Target, restriction endonuclease subunit S from Bacillota (possibly a single domain of it): MSEVTTCFDNLRVPVTASDRVPGKIPYYGANGIQDYVSGYTHSGEFVLIAEDGANDLNDYPIQYVNGAIWVNNHAHVIAGYKEKLENKFLSYSLKTVKMSTFIVGSGRSKLNLKALLEIPISMPNHDEQCCIGKFIETIDKTITLHQ

Starting design, a 75-residue minibinder: DEKFLRKLFANAGGFDDKAFNKRVKQLRKEYPDDEKAFKKEVKKLKKVKKENAKAIPEFFGKMRAARKARKAAAQ

This is the structural model for those sequences.
């Protein structure tokens, strides 16, 4: 992963709930949106994956995002290199990974950046990645839209 | 590579028994007292599951054909 992704963790800003300024921008923690705030730390297309505090190692928190977001220090922020690794495909591929294999240490559920960047990802050509990502997204939307 | 794609589609949900059952449990919670509405939504979900089960093998076939064509063109 390290040769085909960019890490944006340096832009993360944790803010305690009492200090947050309300707004419309999603505020992300380890397990997804925790709040809505004014302002953002990141703008663009990203994949968020829990660093620590994941609720379930067998359903590991991974989100695809596109837009303005605020991210705290409990989720990694990565993106695939343009025309090398498509971000929807990346998010779905990471969901197939058994994260307990890459979580190191004495029992704390932490996926550090080094371990994240060493995760092997199958990389068909970029056009195939786009087709696969769109197809999986269509399947997921069909199920969701019937609510 | 086909093995990897099978894992991706299984995790997408809605087309295997685990994802279907999880969604049915959510529908039960959404309609705790309205059995008619619950059954209607489960019937819709069964239709989506059947449609996705058909679409996935067709997508695999298209992917295999495209790869075979590219490999032949590269030689």
């Amino acid at each position: 992963m390290s040769e085909v992704t960019t890490c944006f963790d340096n832009l993360r800003v944790p803010v305690t709930a009492s200090d947050r300024v309300p707004g419309k921008i999603p505020y992300y923690g380890a397990n997804g949106i925790q709040d809505y705030v004014s302002g953002y730390t990141h703008s663009g297309e990203f994949v968020l994956i829990a660093e620590d505090g994941a609720n379930d190692l067998n359903d590991y928190p991974i989100q695809y995002v596109n837009g303005a977001i605020w991210v705290n220090n409990h989720a990694h922020v990565i993106a695939g290199y343009k025309e090398k690794l498509e971000n929807k495909f990346l998010s779905y591929s990471l969901k197939t990974v058994k994260m307990s294999t890459f979580i190191v240490g004495s029992g704390r559920s932490k996926l550090n950046l080094k371990a994240l960047l060493e995760i092997p990802i199958s990389m068909p050509n970029h056009d195939e990645q786009c087709c696969i990502g769109k197809f999986i997204e269509t399947i997921d939307k069909t199920i969701t839209l019937h609510q | 590579d086909e093995k990897f794609l099978r894992k991706l589609f299984a995790n997408a949900g809605g087309f295997d028994d685990k994802a279907f059952n999880k969604r049915v449990k959510q529908l039960r919670k959404e309609y705790p007292d309205d059995e008619k509405a619950f059954k209607k939504e489960v019937k819709k979900l069964k239709k989506v599951k059947k449609e996705n089960a058909k679409a996935i093998p067709e997508f695999f076939g298209k992917m295999r054909a495209a790869r075979k064509a590219r490999k032949a063109a590269a030689q």

The site on the target was largely helical. Its nonpolar surface included F89, Y92, C131, I132, F135, I136, I139 and I143, along with the loop residue P124. Its polar and charged groups included D59, K95, T96, E128, D140, T142, T144 and H146.

All structures and outcomes described here were computed, not measured. Each variant was made from the best design so far, called the baseline, and compared with it. All changes were in the binder.

## Variant 1: L5->Y/F59->L

When the binder carried L5->Y/F59->L, its predicted affinity fell. Position 5 lay in the binder's first helix and position 59 in its second. Neither the starting design nor this variant could be placed reliably on the target, so contacts offered no explanation.

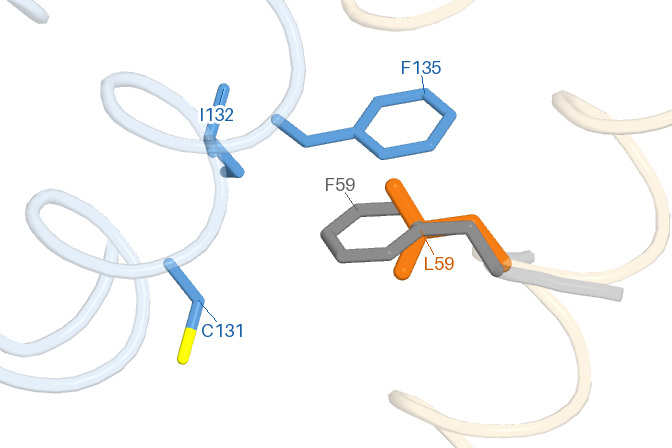
F59->L is shown with target C131, I132 and F135; in close-ups, the old side chain is gray, the new one orange and target residues blue. Throughout, dashed lines are the polar contacts of just the one model drawn; the discussion ignores those that don't recur across predictions.

## Variant 2: F4->Y/M63->S

With F4->Y/M63->S, the modelled association seemed to deteriorate. The changes added a hydroxyl to a ring in the first helix and replaced a long nonpolar side chain in the second with a small polar one. The binding geometry remained uncertain, and their effects could not be separated.

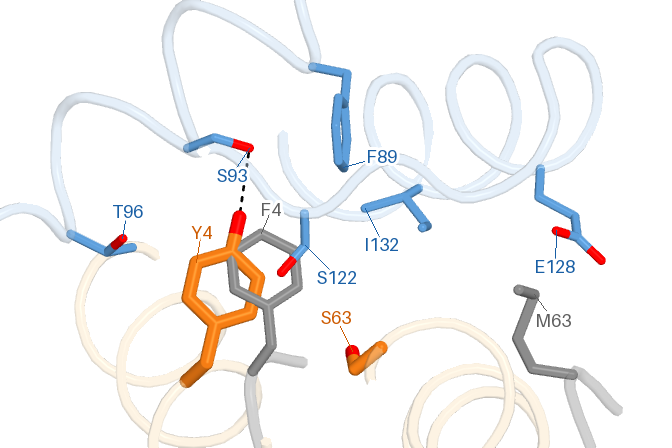
F4->Y/M63->S is shown with target F89, S93, T96, S122, E128 and I132.

## Variant 3: R67->G

The prediction for R67->G was a setback. Glycine removed a positive charge from the second helix and tends to destabilize helices. Either effect could have mattered, but there were no dependable contacts to compare.

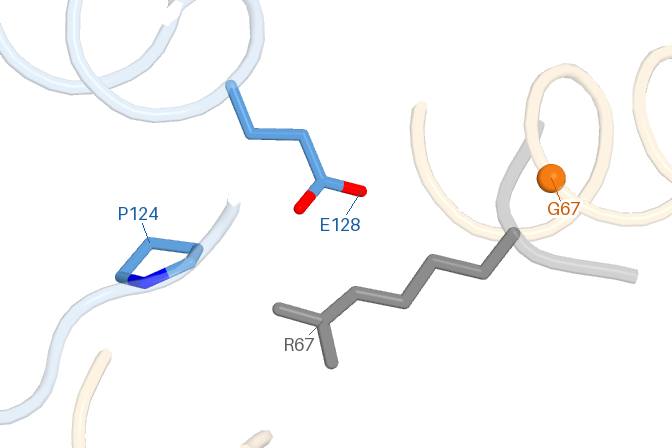
R67->G is shown with target P124 and E128.

## Variant 4: R70->L

Modelling suggested that R70->L hindered recognition of the target. This change also removed a positive charge late in the second helix, although leucine suits helices well. That hinted at a role for charge, which the uncertain placement could not confirm.

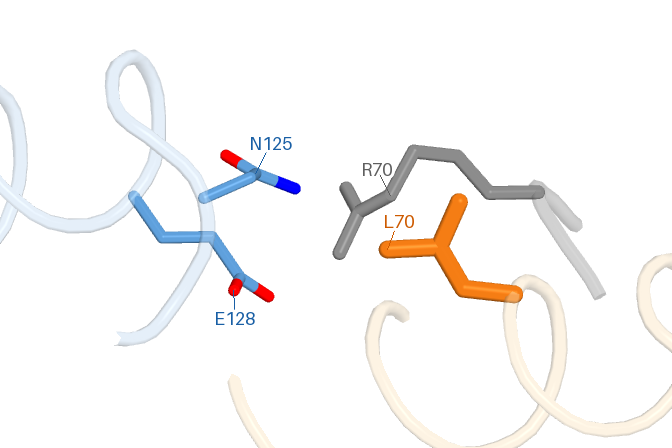
R70->L is shown with target N125 and E128.

## Variant 5: A55->F

With A55->F in place, the binder was expected to bind less well. A bulky ring replaced a methyl group in the second helix without settling the binder on the target, and the cause of the decline was unclear.

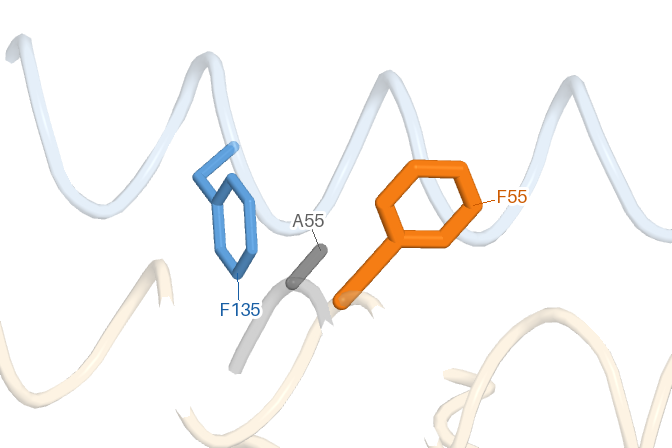
A55->F is shown with target F135.

## Variant 6: F4->L/F9->M

When the binder carried F4->L/F9->M, its predicted affinity held roughly steady. Both first-helix positions lost their rings but stayed hydrophobic, and the binding mode was still unresolved. The starting design remained the baseline.

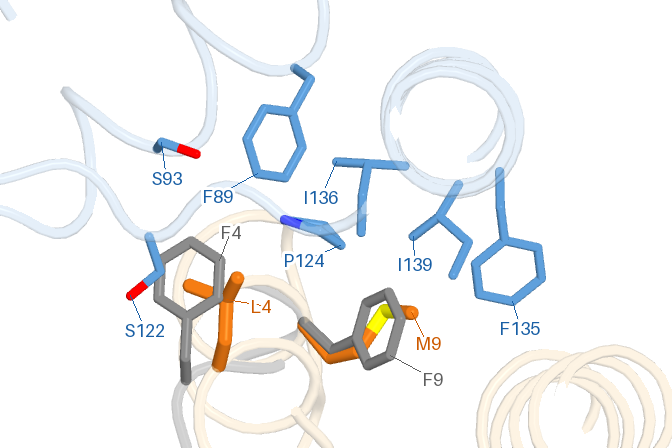
F4->L/F9->M is shown with target F89, S93, S122, P124, F135, I136 and I139.

## Variant 7: D16->L

With D16->L, the modelled association improved greatly. The binder now took a well-defined position, with L16 in its first helix resting against target I139 and I143. Burying an aspartate against isoleucines strips water from its charge and offers nothing in return, so leucine probably removed that penalty while adding hydrophobic packing. This variant became the baseline.

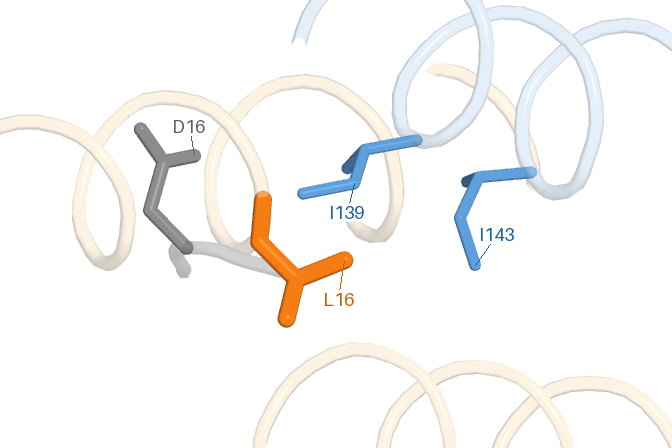
D16->L is shown with target I139 and I143, with the old binder laid onto the new pose.

## Variant 8: F15->Q/V48->A

F15->Q/V48->A amounted to a predicted setback. Binder F15 had lain against target Y92 and I136, whereas Q15 only grazed target D59 and D140. In the second helix, A48 scarcely reached target T142 and I143, which valine had covered. The binder also lost its hydrogen bond from N52 to target T142, although its K7 gained one to the backbone of target T96. Reduced nonpolar packing was a likely cause, but neither change was tested alone.

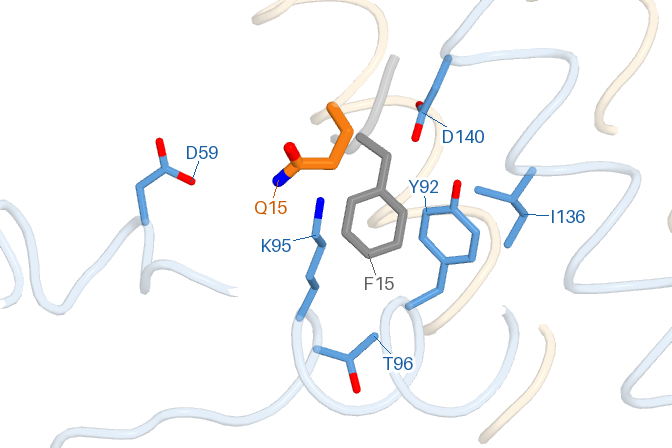
F15->Q is shown with target D59, Y92, K95, T96, I136 and D140.

## Variant 9: L5->M

Modelling suggested that L5->M had little effect on recognition. Neither side chain made a persistent contact with the target, consistent with a neutral result. Binder L8 and L16 lost contact with target I132 and I139, respectively, at no evident cost. The change was not kept.

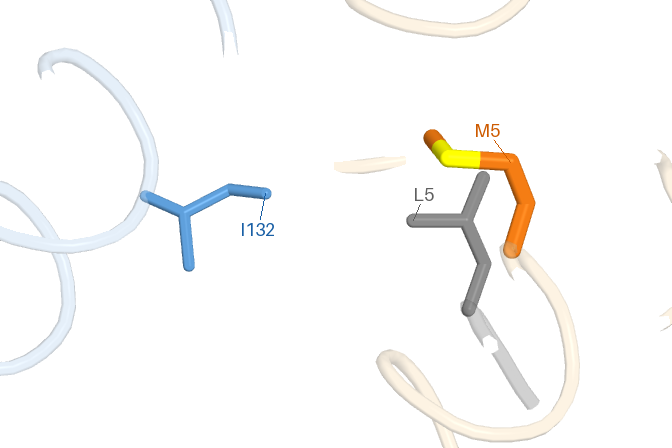
L5->M is shown with target I132.

## Variant 10: R67->S

With R67->S in place, weaker binding was predicted. Binder R67 had lain alongside target E128 and formed a salt bridge with it, while the short, neutral serine made no lasting contact. Together with the earlier glycine result, this suggested that the position benefited from arginine's reach and charge. R67 was retained.

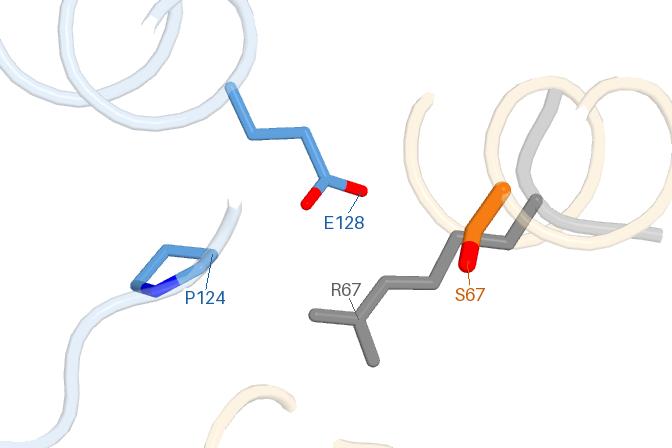
R67->S is shown with target P124 and E128.

## Variant 11: L8->E/F20->D

When the binder carried L8->E/F20->D, its predicted affinity fell sharply, and it could no longer be placed reliably. In the baseline, binder L8 had rested on target I132, and binder F20 had just brushed target I143. Introducing carboxylates near these isoleucines probably spoiled the first helix's hydrophobic face, though each change's share was unknown.

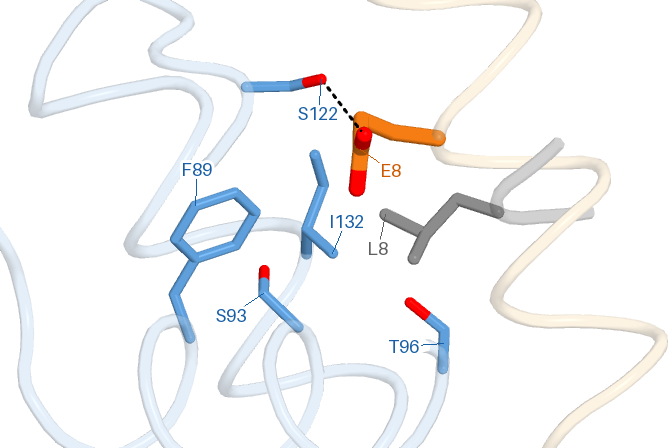
L8->E is shown with target F89, S93, T96, S122 and I132.

## Variant 12: N11->V

With N11->V, the modelled association seemed to weaken. In the first helix, valine kept asparagine's contact with target T96 and added target K95. Neighbouring binder residues also gained contacts, but binder F4 left target P124 and binder R23 left target T144. These mixed shifts did not clearly explain the decline, and N11 was retained.

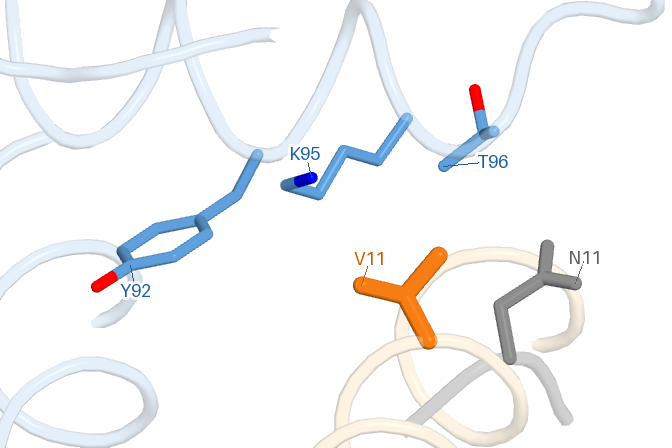
N11->V is shown with target Y92, K95 and T96.

## Variant 13: K49->I

The computed result for K49->I was a large setback. In the second helix, isoleucine pressed against target I143, which lysine had only skimmed. However, binder L45 lost its contact with that same residue, and binder L16 and R23 lost target I139 and T144, respectively. The branched side chain may have displaced packing that was worth more than the contact it added.

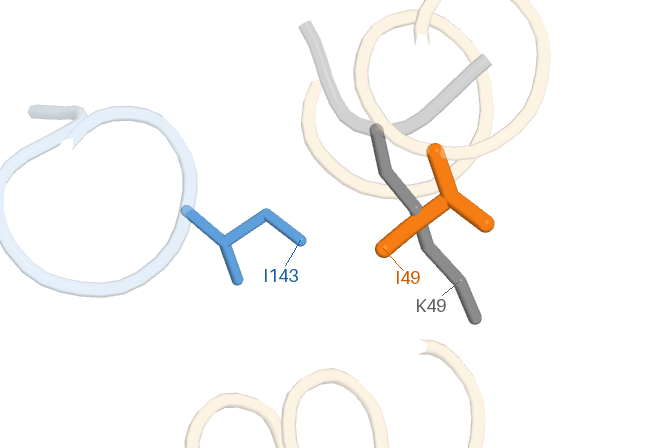
K49->I is shown with target I143.

## Variant 14: F4->E

Modelling suggested that F4->E enhanced recognition. Phenylalanine had contacted the target loop at S122 and P124. Glutamate kept the P124 contact but sat near target E128, a normally unfavorable pairing of like charges. Meanwhile, binder L8 gained packing against target F89 and P124, and binder K18 formed a hydrogen bond to the backbone of target K95. The benefit may therefore have been indirect, arising from better seating of the first helix. This variant became the baseline.

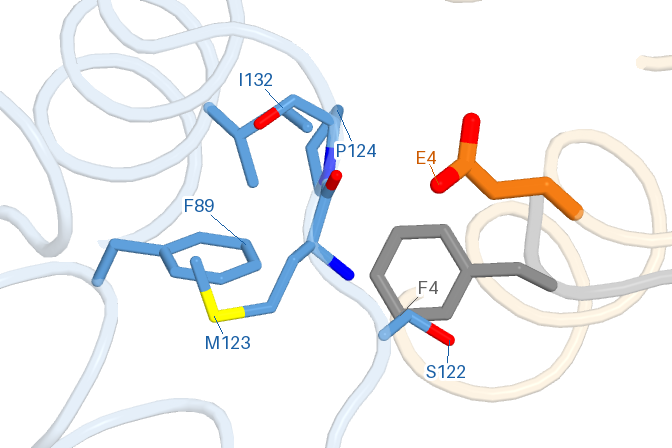
F4->E is shown with target F89, S122, M123, P124 and I132.

## Variant 15: F15->Y/A19->I

With F15->Y/A19->I in place, the binder was expected to bind better. Y15 preserved the ring's contacts with target Y92, I136 and D140, gave up target I139, reached target K95 and formed a hydrogen bond to D140. One helical turn along, I19 kept alanine's contact with target I143 and extended to target I139.

Tyrosine appeared to suit a boundary between nonpolar and charged surface, and isoleucine the hydrophobic patch beside it. Neither could be credited alone, and both were carried into the new baseline.

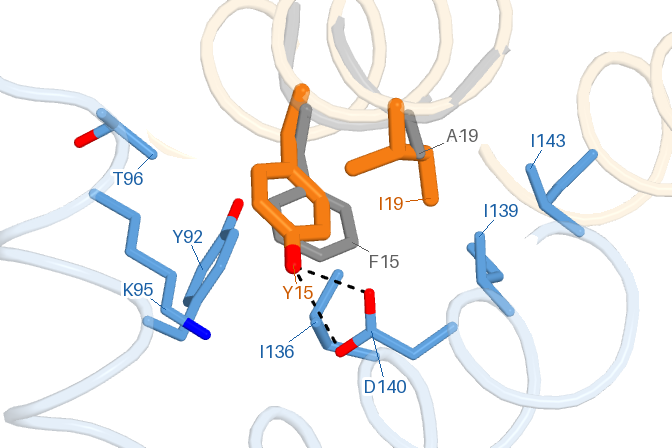
F15->Y/A19->I is shown with target Y92, K95, T96, I136, I139, D140 and I143.

## Variant 16: N52->L

When the binder carried N52->L, its predicted affinity stayed about level. Asparagine in the second helix had touched target I139 and hydrogen-bonded to target T142. Leucine lost that bond but nestled against target I139, T142 and I143. Nearby, binder L45 gained target H146 and binder V48 lost target T142. Gains and losses apparently balanced, and the change was not kept.

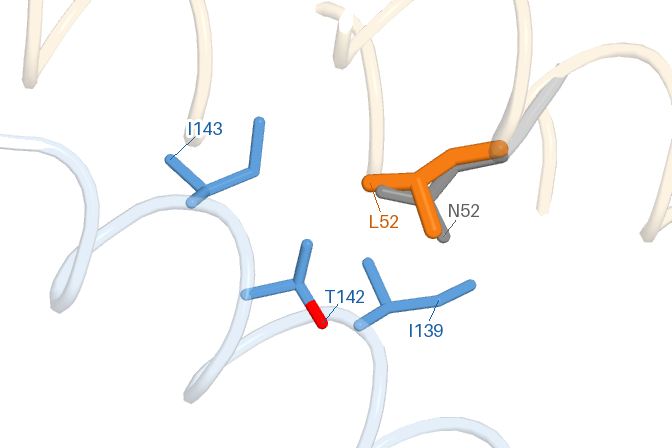
N52->L is shown with target I139, T142 and I143.

## Variant 17: R23->K

With R23->K, the modelled association seemed to hold. Arginine in the first helix had lain against target I143 and T144 and hydrogen-bonded to target H146, whereas lysine made only glancing contact with them. Those interactions perhaps contributed little, at least while the positive charge remained. The baseline was unchanged.

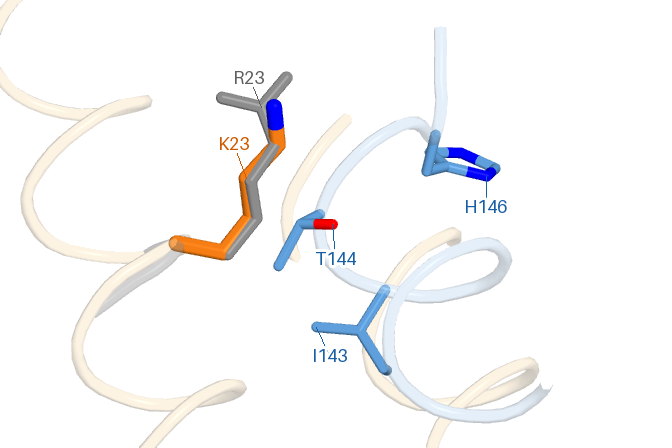
R23->K is shown with target I143, T144 and H146.

## Variant 18: A12->E/A55->E

A12->E/A55->E was predicted to be a major setback. Binder A12 had made a backbone hydrogen bond to target Y92, but E12 had no stable contact. E55 still met target F135, now bringing a charged side chain to a nonpolar ring. The start of the first helix also rearranged: binder E4 and L8 lost target P124 and F89, respectively, while binder L5 moved onto that surface. Size or charge at either changed position could have been responsible.

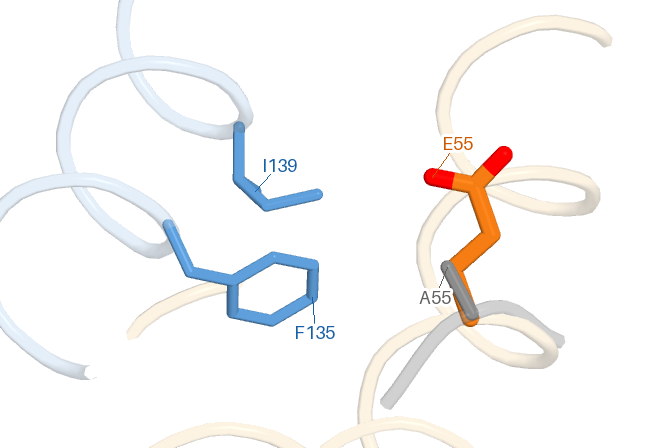
A55->E is shown with target F135 and I139.

## Final design and interface preferences

The best design was variant 15, which carried F4->E/F15->Y/D16->L/A19->I. It had a confidently modelled interface and was predicted to bind far better than the starting design.

Final sequence: DEKELRKLFANAGGYLDKIFNKRVKQLRKEYPDDEKAFKKEVKKLKKVKKENAKAIPEFFGKMRAARKARKAAAQ

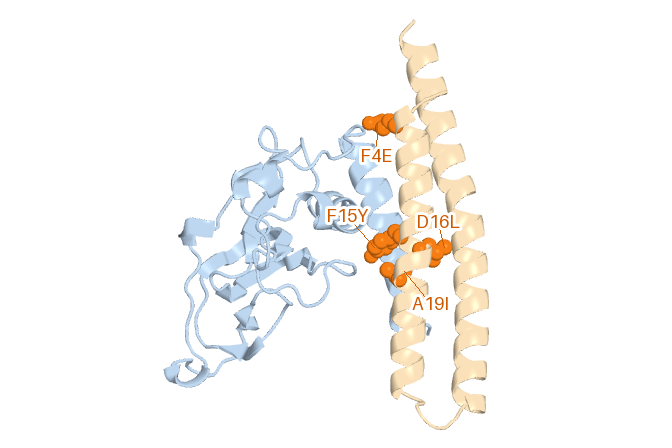
The whole final complex is shown with the target pale blue, the binder pale orange and side chains that differ from the start as orange spheres.

The predictions favored a hydrophobic face spread across both binder helices. The clearest preference was for leucine over aspartate at binder position 16, beside target I139 and I143. In the final model, binder I19, L45 and V48 shared that region, and binder L8 lay among target F89, P124 and I132. Binder A55, I56, F59, F60 and M63 covered the surface around target I132 and F135, although most of these were never tested alone.

Around this core, the predictions favored polar groups with suitable partners. Arginines at binder positions 67 and 70 formed salt bridges with target E128, and tyrosine at position 15, introduced together with I19, combined ring packing with a hydrogen bond to target D140. Glutamate was preferred to phenylalanine at binder position 4, and asparagine to valine at 11. Binder positions 5, 23 and 52 tolerated methionine, lysine and leucine, respectively.

The predictions disfavored acidic residues facing the nonpolar core, removal of binder R67 or R70, and the combined loss of the ring at position 15 and valine at 48. They also disfavored isoleucine at 49 and phenylalanine at 55, so added hydrophobicity appeared useful only where it fitted the surrounding packing.